# Mutating a minibinder against a Bacteroidia G domain-containing protein

The starting design is an 81-residue helical minibinder that rests its second and third helices on a G domain-containing protein from Bacteroidia.

Target: MEQKLLIGVLGNLGAGKTTTWNNFFGRNVHTGKNVRHITIHDQKIPVFLINGAPLERKTNLEYILPDEDPKIVLSSFLYHKDVKQNFEFFIKKGYDLYILWLNPGYSDPDDKFLFYNAGIINYLMSNGATVSVKNGKMMPEFRVNDIKNYLYAWYKTHSNLEYK

Starting design: NALEEVQKAMEEAVEELKKGKSKGDKSFSDIISELDKNLKKLDKSFEDFFENSPDSEHPEELFYDILNEFLRKVQREFRRQ

Co-folded model of the target and the binder:
């Protein structure tokens, strides 16, 4: 069985989701039709980028993703009650979920760090997701390093399955 | 102090989740509902934490460390099943 990974950046409008992915790649990036590569240490890792949360783009995930499921998807997600449908799409396809929650987001009020009542975090945790919380007002490089470390460790653990 | 109160609230929430799962009468739906309830209680503790710890040199970093540790504990409880 092929293992698949979703790394998501979850937050409100203007939370820093696009900034996170641009910093991750070291340049401005957009959702494309093809798998990209990111080099981390000694590994050139294939990833599919969804920069621009599906709910913000008002586009269904089946129209964004290629026909063959990418092994690794990097995506933005809007913190909204309907985002559960976006996560369900990946959960049903068997993706491991690592979700970086930006709270507060960059554009949120400074004292607006609160758990949202939509139950999104409860949904993610009860479906086996790994969730980390970051302050979206801080420099993006710190959360980007965490994402890179997680991706590298995951890829190293799961890349050995290719030599069977 | 305020840090200890937040940590205690988190530990209580995790223990409540463990008891709900270990009693054998709880459905998955009930466990999700109790998780949401426990997170709402934790939110109140975090509000108290910020209000009562103005002198901390790095209160944001400490808060996020505590919250992420709590999320790890909750994740481990769900994965034990």
């Amino acid at each position: 069985m092929e293992q698949k990974l979703l790394i998501g950046v979850l937050g409100n409008l203007g939370a820093g989701k696009t900034t996170t992915w641009n910093n991750f790649f070291g340049r401005n990036v957009h959702t494309g039709k093809n798998v990209r590569h990111i080099t981390i240490h000694d590994q050139k890792i294939p990833v599919f980028l969804i920069n621009g949360a599906p709910l913000e783009r008002k586009t269904n995930l089946e129209y964004i993703l290629p026909d063959e499921d990418p092994k690794i998807v990097l995506s933005s997600f809007l913190y909204h009650k309907d985002v559960k449908q976006n996560f369900e799409f990946f959960i049903k396809k068997g993706y491991d979920l690592y979700i970086l929650w930006l709270n507060p987001g960059y554009s949120d009020p400074d004292d607006k760090f609160l758990f949202y009542n939509a139950g999104i975090i409860n949904y993610l945790m009860s479906n086996g997701a790994t969730v980390s919380v970051k302050n979206g007002k801080m420099m993006p490089e710190f959360r980007v390093n965490d994402i890179k470390n997680y991706l590298y460790a995951w890829y190293k653990t799961h890349s050995n399955l290719e030599y069977k | 102090n305020a840090l200890e109160e937040v940590q205690k609230a988190m530990e209580e929430a995790v223990e409540e989740l463990k008891k709900g799962k270990s009693k054998g009468d709880k459905s998955f739906s009930d466990i999700i509902s109790e998780l949401d309830k426990n997170l709402k209680k934790l939110d109140k503790s975090f509000e108290d934490f910020f209000e009562n710890s103005p002198d901390s040199e790095h209160p944001e970093e400490l808060f996020y460390d505590i919250l992420n540790e709590f999320l790890r504990k909750v994740q481990r409880e769900f994965r034990r099943q």

Residues numbered above 81 belong to the target, and the rest to the binder. Helix 2 lies across the target's helical N122 and S126 and reaches loop residue F115. Helix 3 runs from F113 along the T130–K134 strand to M125, with hydrogen bonds from Y64, N68, Q75 and R79.

Every structure and binding outcome here is computed, and none was measured. Each design is made from, and compared with, the best so far, called the reference.

## L67Q and Q75M

Q: L67 touches F113 and V133, while Q75 meets M125 and hydrogen-bonds to T130. If the reference acquires L67Q and Q75M, which way would predicted binding move?

A: Downward, most likely. No reliable pose emerges. A polar amide may sit poorly between hydrophobic residues, though either mutation could be responsible.

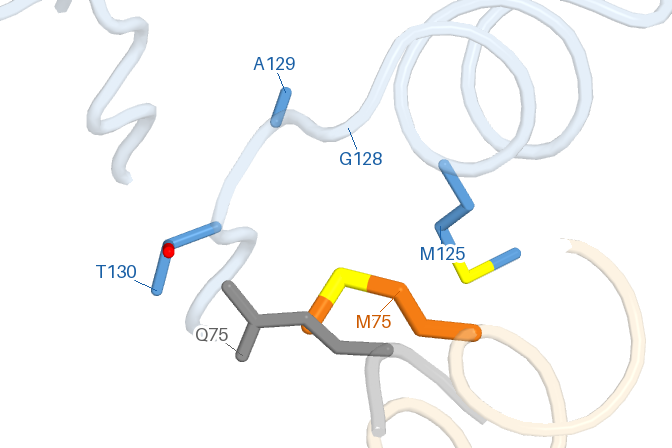
Q75M near target M125 and T130, with the old side chain gray, the new one orange and target residues blue. Throughout, dashed lines are the polar contacts of just the one model drawn; only those that persist from model to model count as bonds in the text.

## E47N, F50Y and F63L

Q: E47 and F50 have no steady partner, and F63 leans on F113. Is predicted binding gained or reduced with E47N, F50Y and F63L?

A: Gained, and this becomes the reference. Y50 and the unchanged F46 now meet F113, N47 grazes it, and L63 lets go. Helix 2 may now cover that ring better, but no single mutation can be credited.

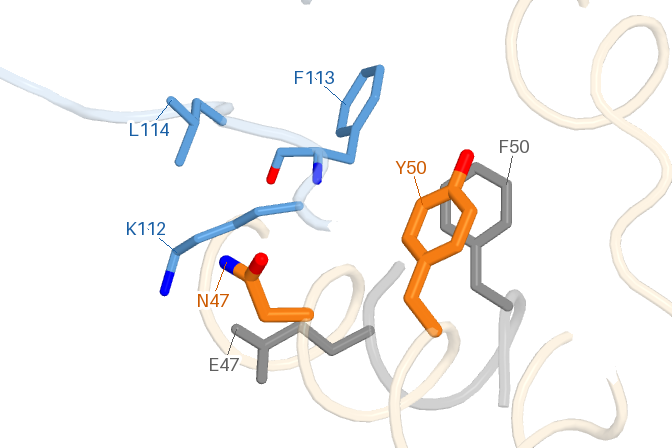
F50Y and E47N beside target K112, F113 and L114.

## D43S, F46M and F70H

Q: D43 hydrogen-bonds to the backbone of F115 and Y116, F46 touches F113, and F70 has no steady contact. Is the D43S, F46M, F70H variant a weaker or stronger predicted partner?

A: Weaker, it appears, and its placement is uncertain. Serine may be too short to replace aspartate's hold on the loop.

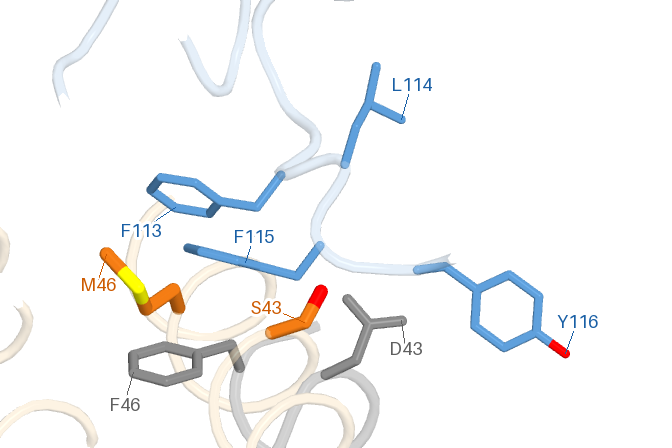
D43S and F46M beside target F113 to Y116.

## D36S and N47L

Q: D36 rests against N122, and N47 brushes F113. How does the D36S, N47L variant fare against the reference?

A: It is predicted to fare worse. Neither new residue holds a contact, and the pose shifts. F28 reaches N122, but I32 leaves S126, L35 leaves N122, and D43 loses its F115 backbone bond. The old polar residues may help position helix 2.

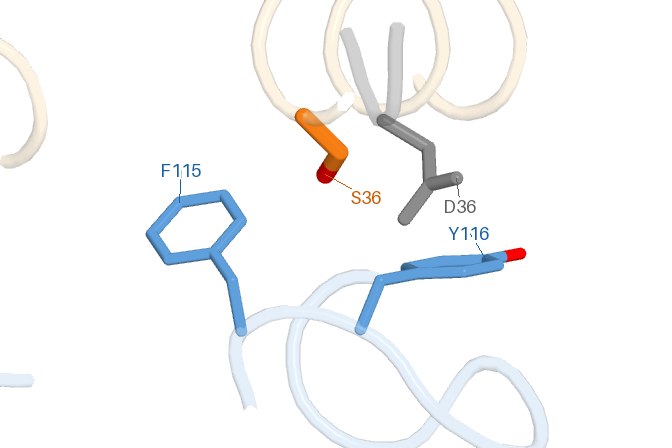
D36S with target F115 and Y116, the old binder laid onto the new pose.

## L35F and F46V

Q: L35 touches N122, and F46 touches F113. With L35F and F46V, would the modelled complex be more or less stable?

A: More stable, so both are carried forward. Each position keeps its partner, and N68 gains a hydrogen bond to S132. The redistributed hydrophobic bulk may seat the helices better.

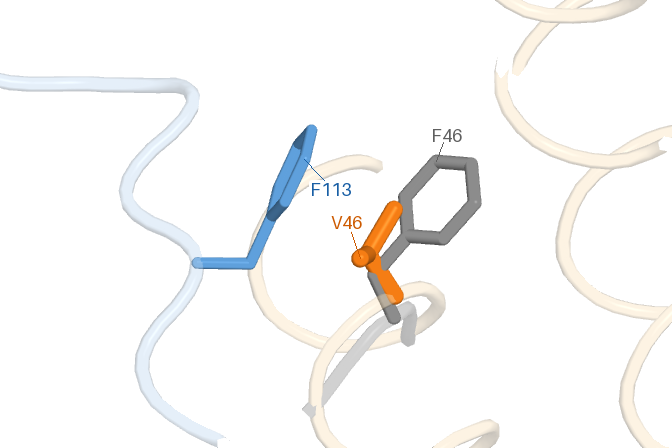
F46V beside target F113.

## L42F and D43Y

Q: L42 and D43 both touch F115, and D43 bonds to its backbone. Would you expect L42F and D43Y to destabilise the complex?

A: Yes, it is likely destabilised. F42 has no steady contact, and Y43 meets F113 without the backbone bond. The L39–N122, Y50–F113 and L67–F115 contacts also go, suggesting that the added rings crowd the loop.

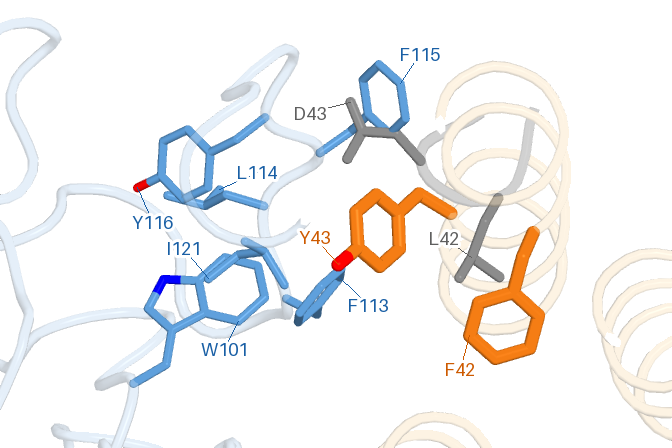
D43Y and L42F near target F113 to Y116.

## L39A, Y64F and F70Q

Q: L39 touches N122, and F70 has no steady partner. Y64 lies against F113 and V133 to N135 and bonds to the N103 backbone. Where would L39A, Y64F and F70Q move predicted binding?

A: Sharply downward, with no dependable pose. The design gives up both a hydroxyl and hydrophobic bulk, and either loss could matter.

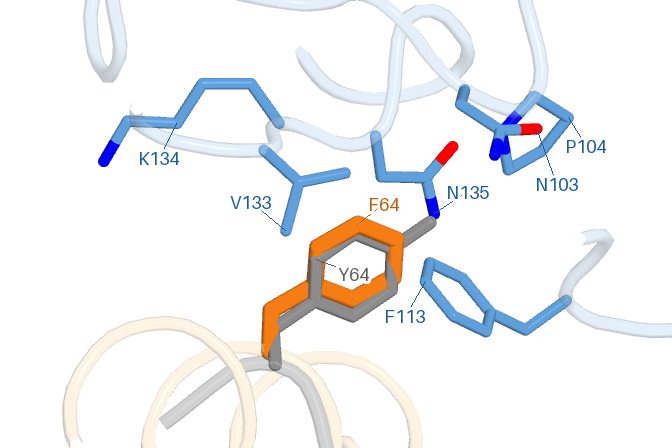
Y64F among target N103, F113 and V133 to N135.

## Y64M and R79F

Q: Y64 bonds to the N103 backbone, and R79 to the G128 backbone. Is predicted binding gained or reduced with Y64M and R79F?

A: Greatly reduced. M64 keeps tyrosine's other neighbours and F79 meets M125 and S126, but neither side chain can make the old bond. Helix 2 contacts rearrange too, and D43 loses its F115 bond. Nonpolar contact seems a poor substitute for these polar anchors.

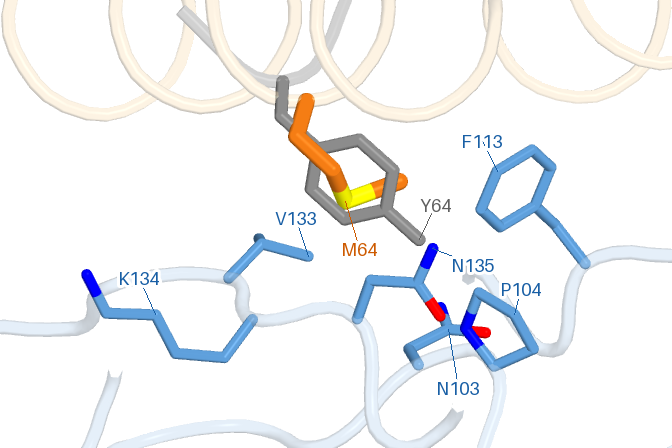
Y64M among target N103, F113 and V133 to N135.

## E61Q and Y64F

Q: E61 has no steady contact, while Y64 reaches the N103 backbone. Is the E61Q, Y64F variant a weaker or stronger predicted partner?

A: Weaker, it appears. Q61 stays off the target, and F64 keeps every neighbour except N103. This points to the missing hydroxyl, although the charge change at 61 could contribute.

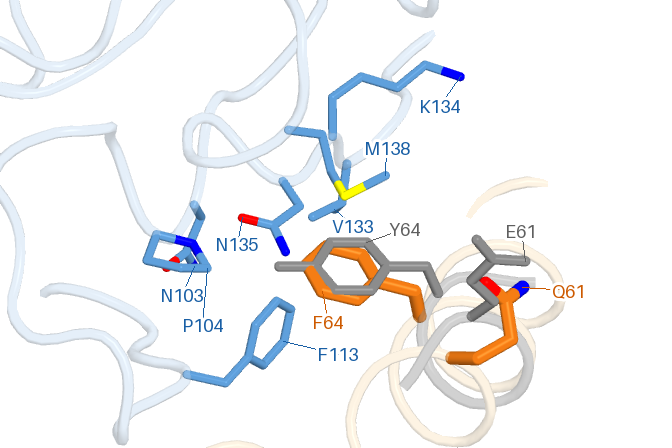
Y64F and E61Q near target N103, F113 and V133 to N135.

## N68L and F78M

Q: N68 hydrogen-bonds to S132 and the V133 backbone, and F78 covers M125 and S126. How does the N68L, F78M variant compare with the reference?

A: It is predicted to fare far worse and finds no settled pose. Leucine cannot bond to the strand, a plausible cause alongside the loss of the F78 ring.

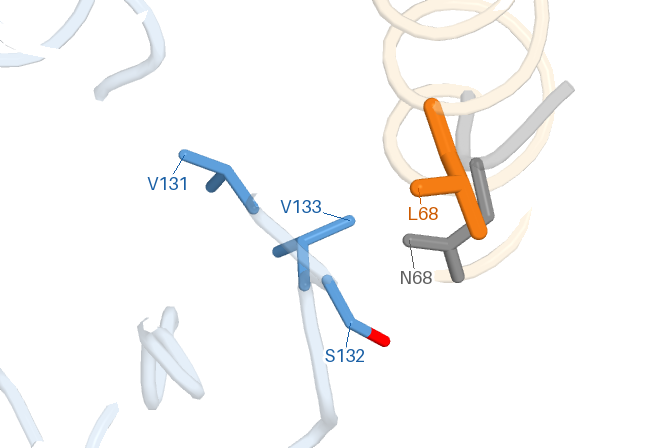
N68L beside target V131 to V133, the variant laid onto the earlier pose.

## F35H, L67Y and N68H

Q: F35 touches N122, L67 meets F113 and F115, and N68 bonds to the strand. With F35H, L67Y and N68H, would the modelled complex be more or less stable?

A: Much less stable, with no trustworthy placement. Larger side chains at 67 and 68 may keep helix 3 from seating.

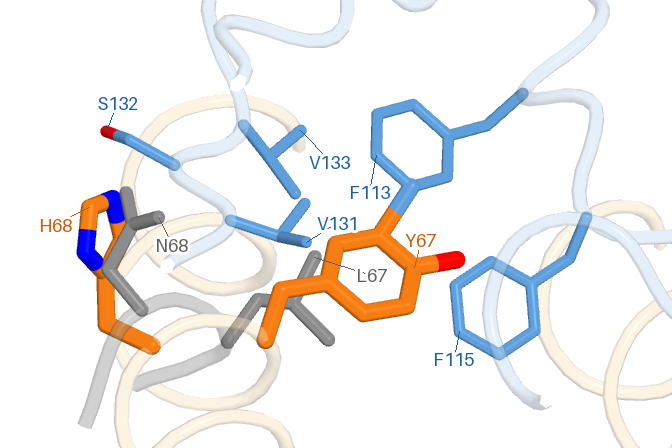
L67Y and N68H near target F113, F115 and V131 to V133.

## D36E, L67I and N68T

Q: D36 touches Y116 and bonds to N122, L67 meets F113 and F115, and N68 holds the strand. Would you expect D36E, L67I and N68T to destabilise the complex?

A: Yes, probably severely, and the pose is unresolved. The mutations look conservative, but threonine has less reach than asparagine, and both it and isoleucine branch near the backbone, which suits helices less well.

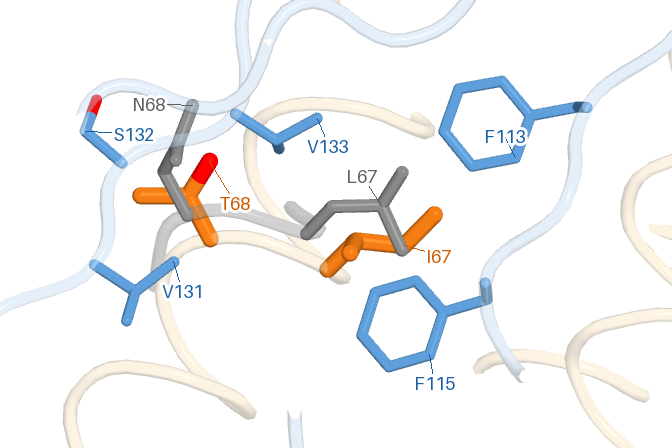
L67I and N68T near target F113, F115 and V131 to V133, the variant laid onto the earlier pose.

## F28H and L67A

Q: F28 skims S126, and L67 sits against F113 and F115. Which way would F28H and L67A move predicted binding?

A: Upward, most likely, making this the reference. H28 still skims S126, and A67 keeps F113. M10 now reaches F115, while D43 and Y50 gain backbone bonds to Y116 and F113, respectively. A small residue at 67 may let the loop settle closer, though its effect is not isolated.

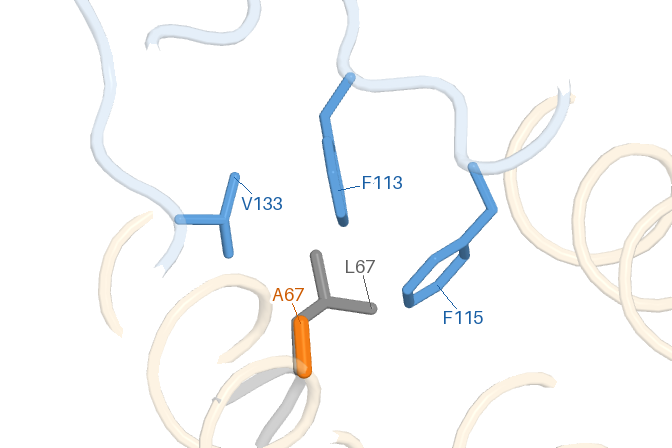
L67A near target F113, F115 and V133.

## D43S and Q75G

Q: D43 lies along L114 to Y116, bonding to the F115 and Y116 backbone. Q75 touches M125 and bonds to T130. Is predicted binding gained or reduced with D43S and Q75G?

A: Greatly reduced. S43 bonds to the F113 backbone instead, and G75 only grazes M125. Despite new contacts elsewhere, M10 leaves F115, and D36 and L39 leave N122. Serine may hold the loop in a less favorable position.

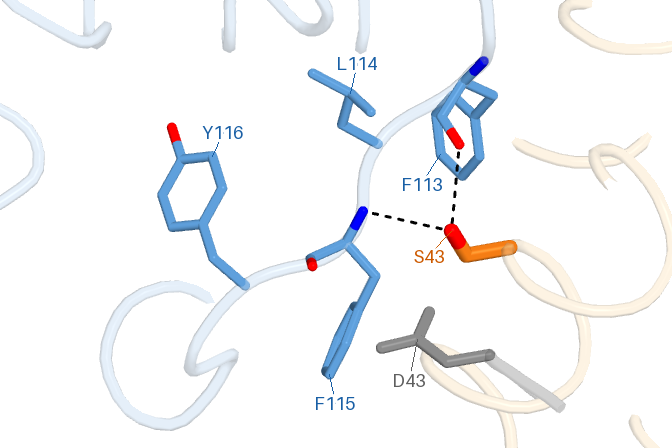
D43S beside target F113 to Y116.

## D43E and N68Q

Q: D43 bonds to the loop backbone, and N68 to the V133 backbone. Is the D43E, N68Q variant a weaker or stronger predicted partner?

A: Weaker, it appears. Q68 adds bonds to V131 and S132, but E43 merely brushes F115 and Y116. Glutamate keeps the charge, so aspartate's length probably matters as well.

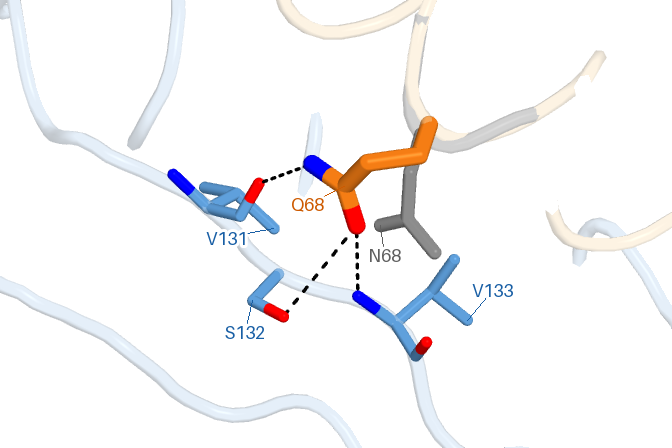
N68Q beside target V131 to V133.

## I32A and Q75G

Q: I32 touches S126 and bonds through its backbone to N122, while Q75 meets M125 and bonds to T130. How does the I32A, Q75G variant fare?

A: It is predicted to fare better and becomes the reference. A32 keeps the backbone bond, and G75 skims M125 and A129. H28 and R79 gain backbone bonds to S126 and A129, respectively, though D36 loses its N122 bond. Smaller side chains may allow a closer approach. Q75G also appeared with D43S, which makes that serine the likelier cause of the earlier drop.

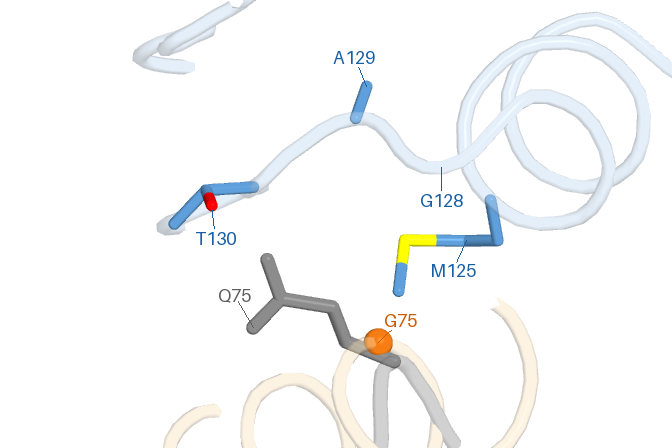
Q75G near target M125 and G128 to T130.

## D43S and P54K

Q: D43 holds the F115 and Y116 backbone, and P54 lies in a binder loop without a steady contact. With D43S and P54K, would the modelled complex be more or less stable?

A: Much less stable. K54 finds no partner, and S43 bonds to the L114 backbone instead. D36 and N47 gain bonds, but M10, L39 and L42 all leave F115, suggesting that aspartate helps keep that ring in place.

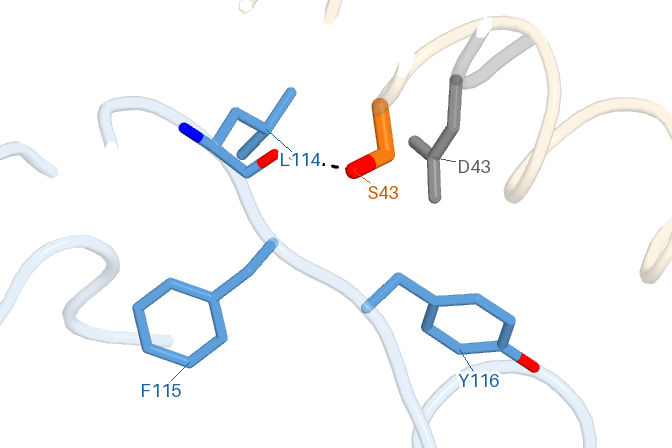
D43S beside target L114 to Y116.

## D36E and D43S

Q: D36 touches Y116 and N122, and D43 bonds to the loop backbone. Would you expect D36E and D43S to destabilise the complex?

A: Yes, it is likely destabilised a great deal. E36 only grazes G119 and N122, and S43 only grazes F113 and F115. The M10–F115 and L39–N122 contacts and the H28–S126 bond go too. Helix 2 appears to loosen without its aspartates.

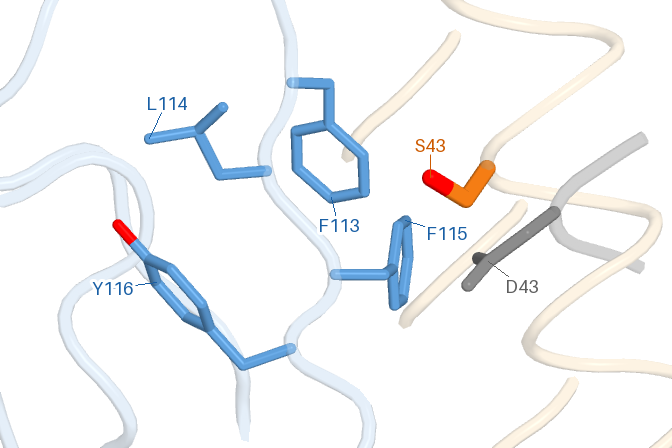
D36E's companion mutation, D43S, beside target F113 to Y116.

## What this target wants

The best design is the reference reached with I32A and Q75G, which also carries F28H, L35F, F46V, E47N, F50Y, F63L and L67A. Its modelled interface is confident, and it is predicted to bind far better than the start.

Final design: NALEEVQKAMEEAVEELKKGKSKGDKSHSDIASEFDKNLKKLDKSVNDFYENSPDSEHPEELLYDIANEFLRKVGREFRRQ

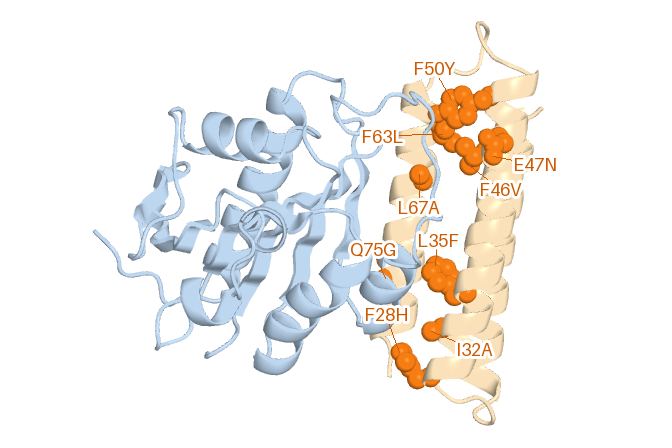
The final complex, with the target pale blue, the binder pale orange and mutated side chains as orange spheres.

The predictions favor polar side chains that reach the target's backbone: aspartate at 43 for F115 and Y116, tyrosine at 64 for N103, and asparagine at 68 for V133. Every design that replaced one of these fared worse, though always with other mutations present. H28, Y50 and R79 add further backbone bonds, and aspartate is favored at 36, beside Y116 and N122.

They also favor hydrophobic cover: M10, L39, L42, F70 and L71 around F115, L63 and A67 against F113, V46 against L114, and F35, V74 and F78 over M125. Small residues suit 32, 67 and 75 in the combinations tried.

The predictions argue against added bulk at 42, 43 or 67, against shortening or lengthening D43, and against trading backbone hydrogen bonds for nonpolar contact.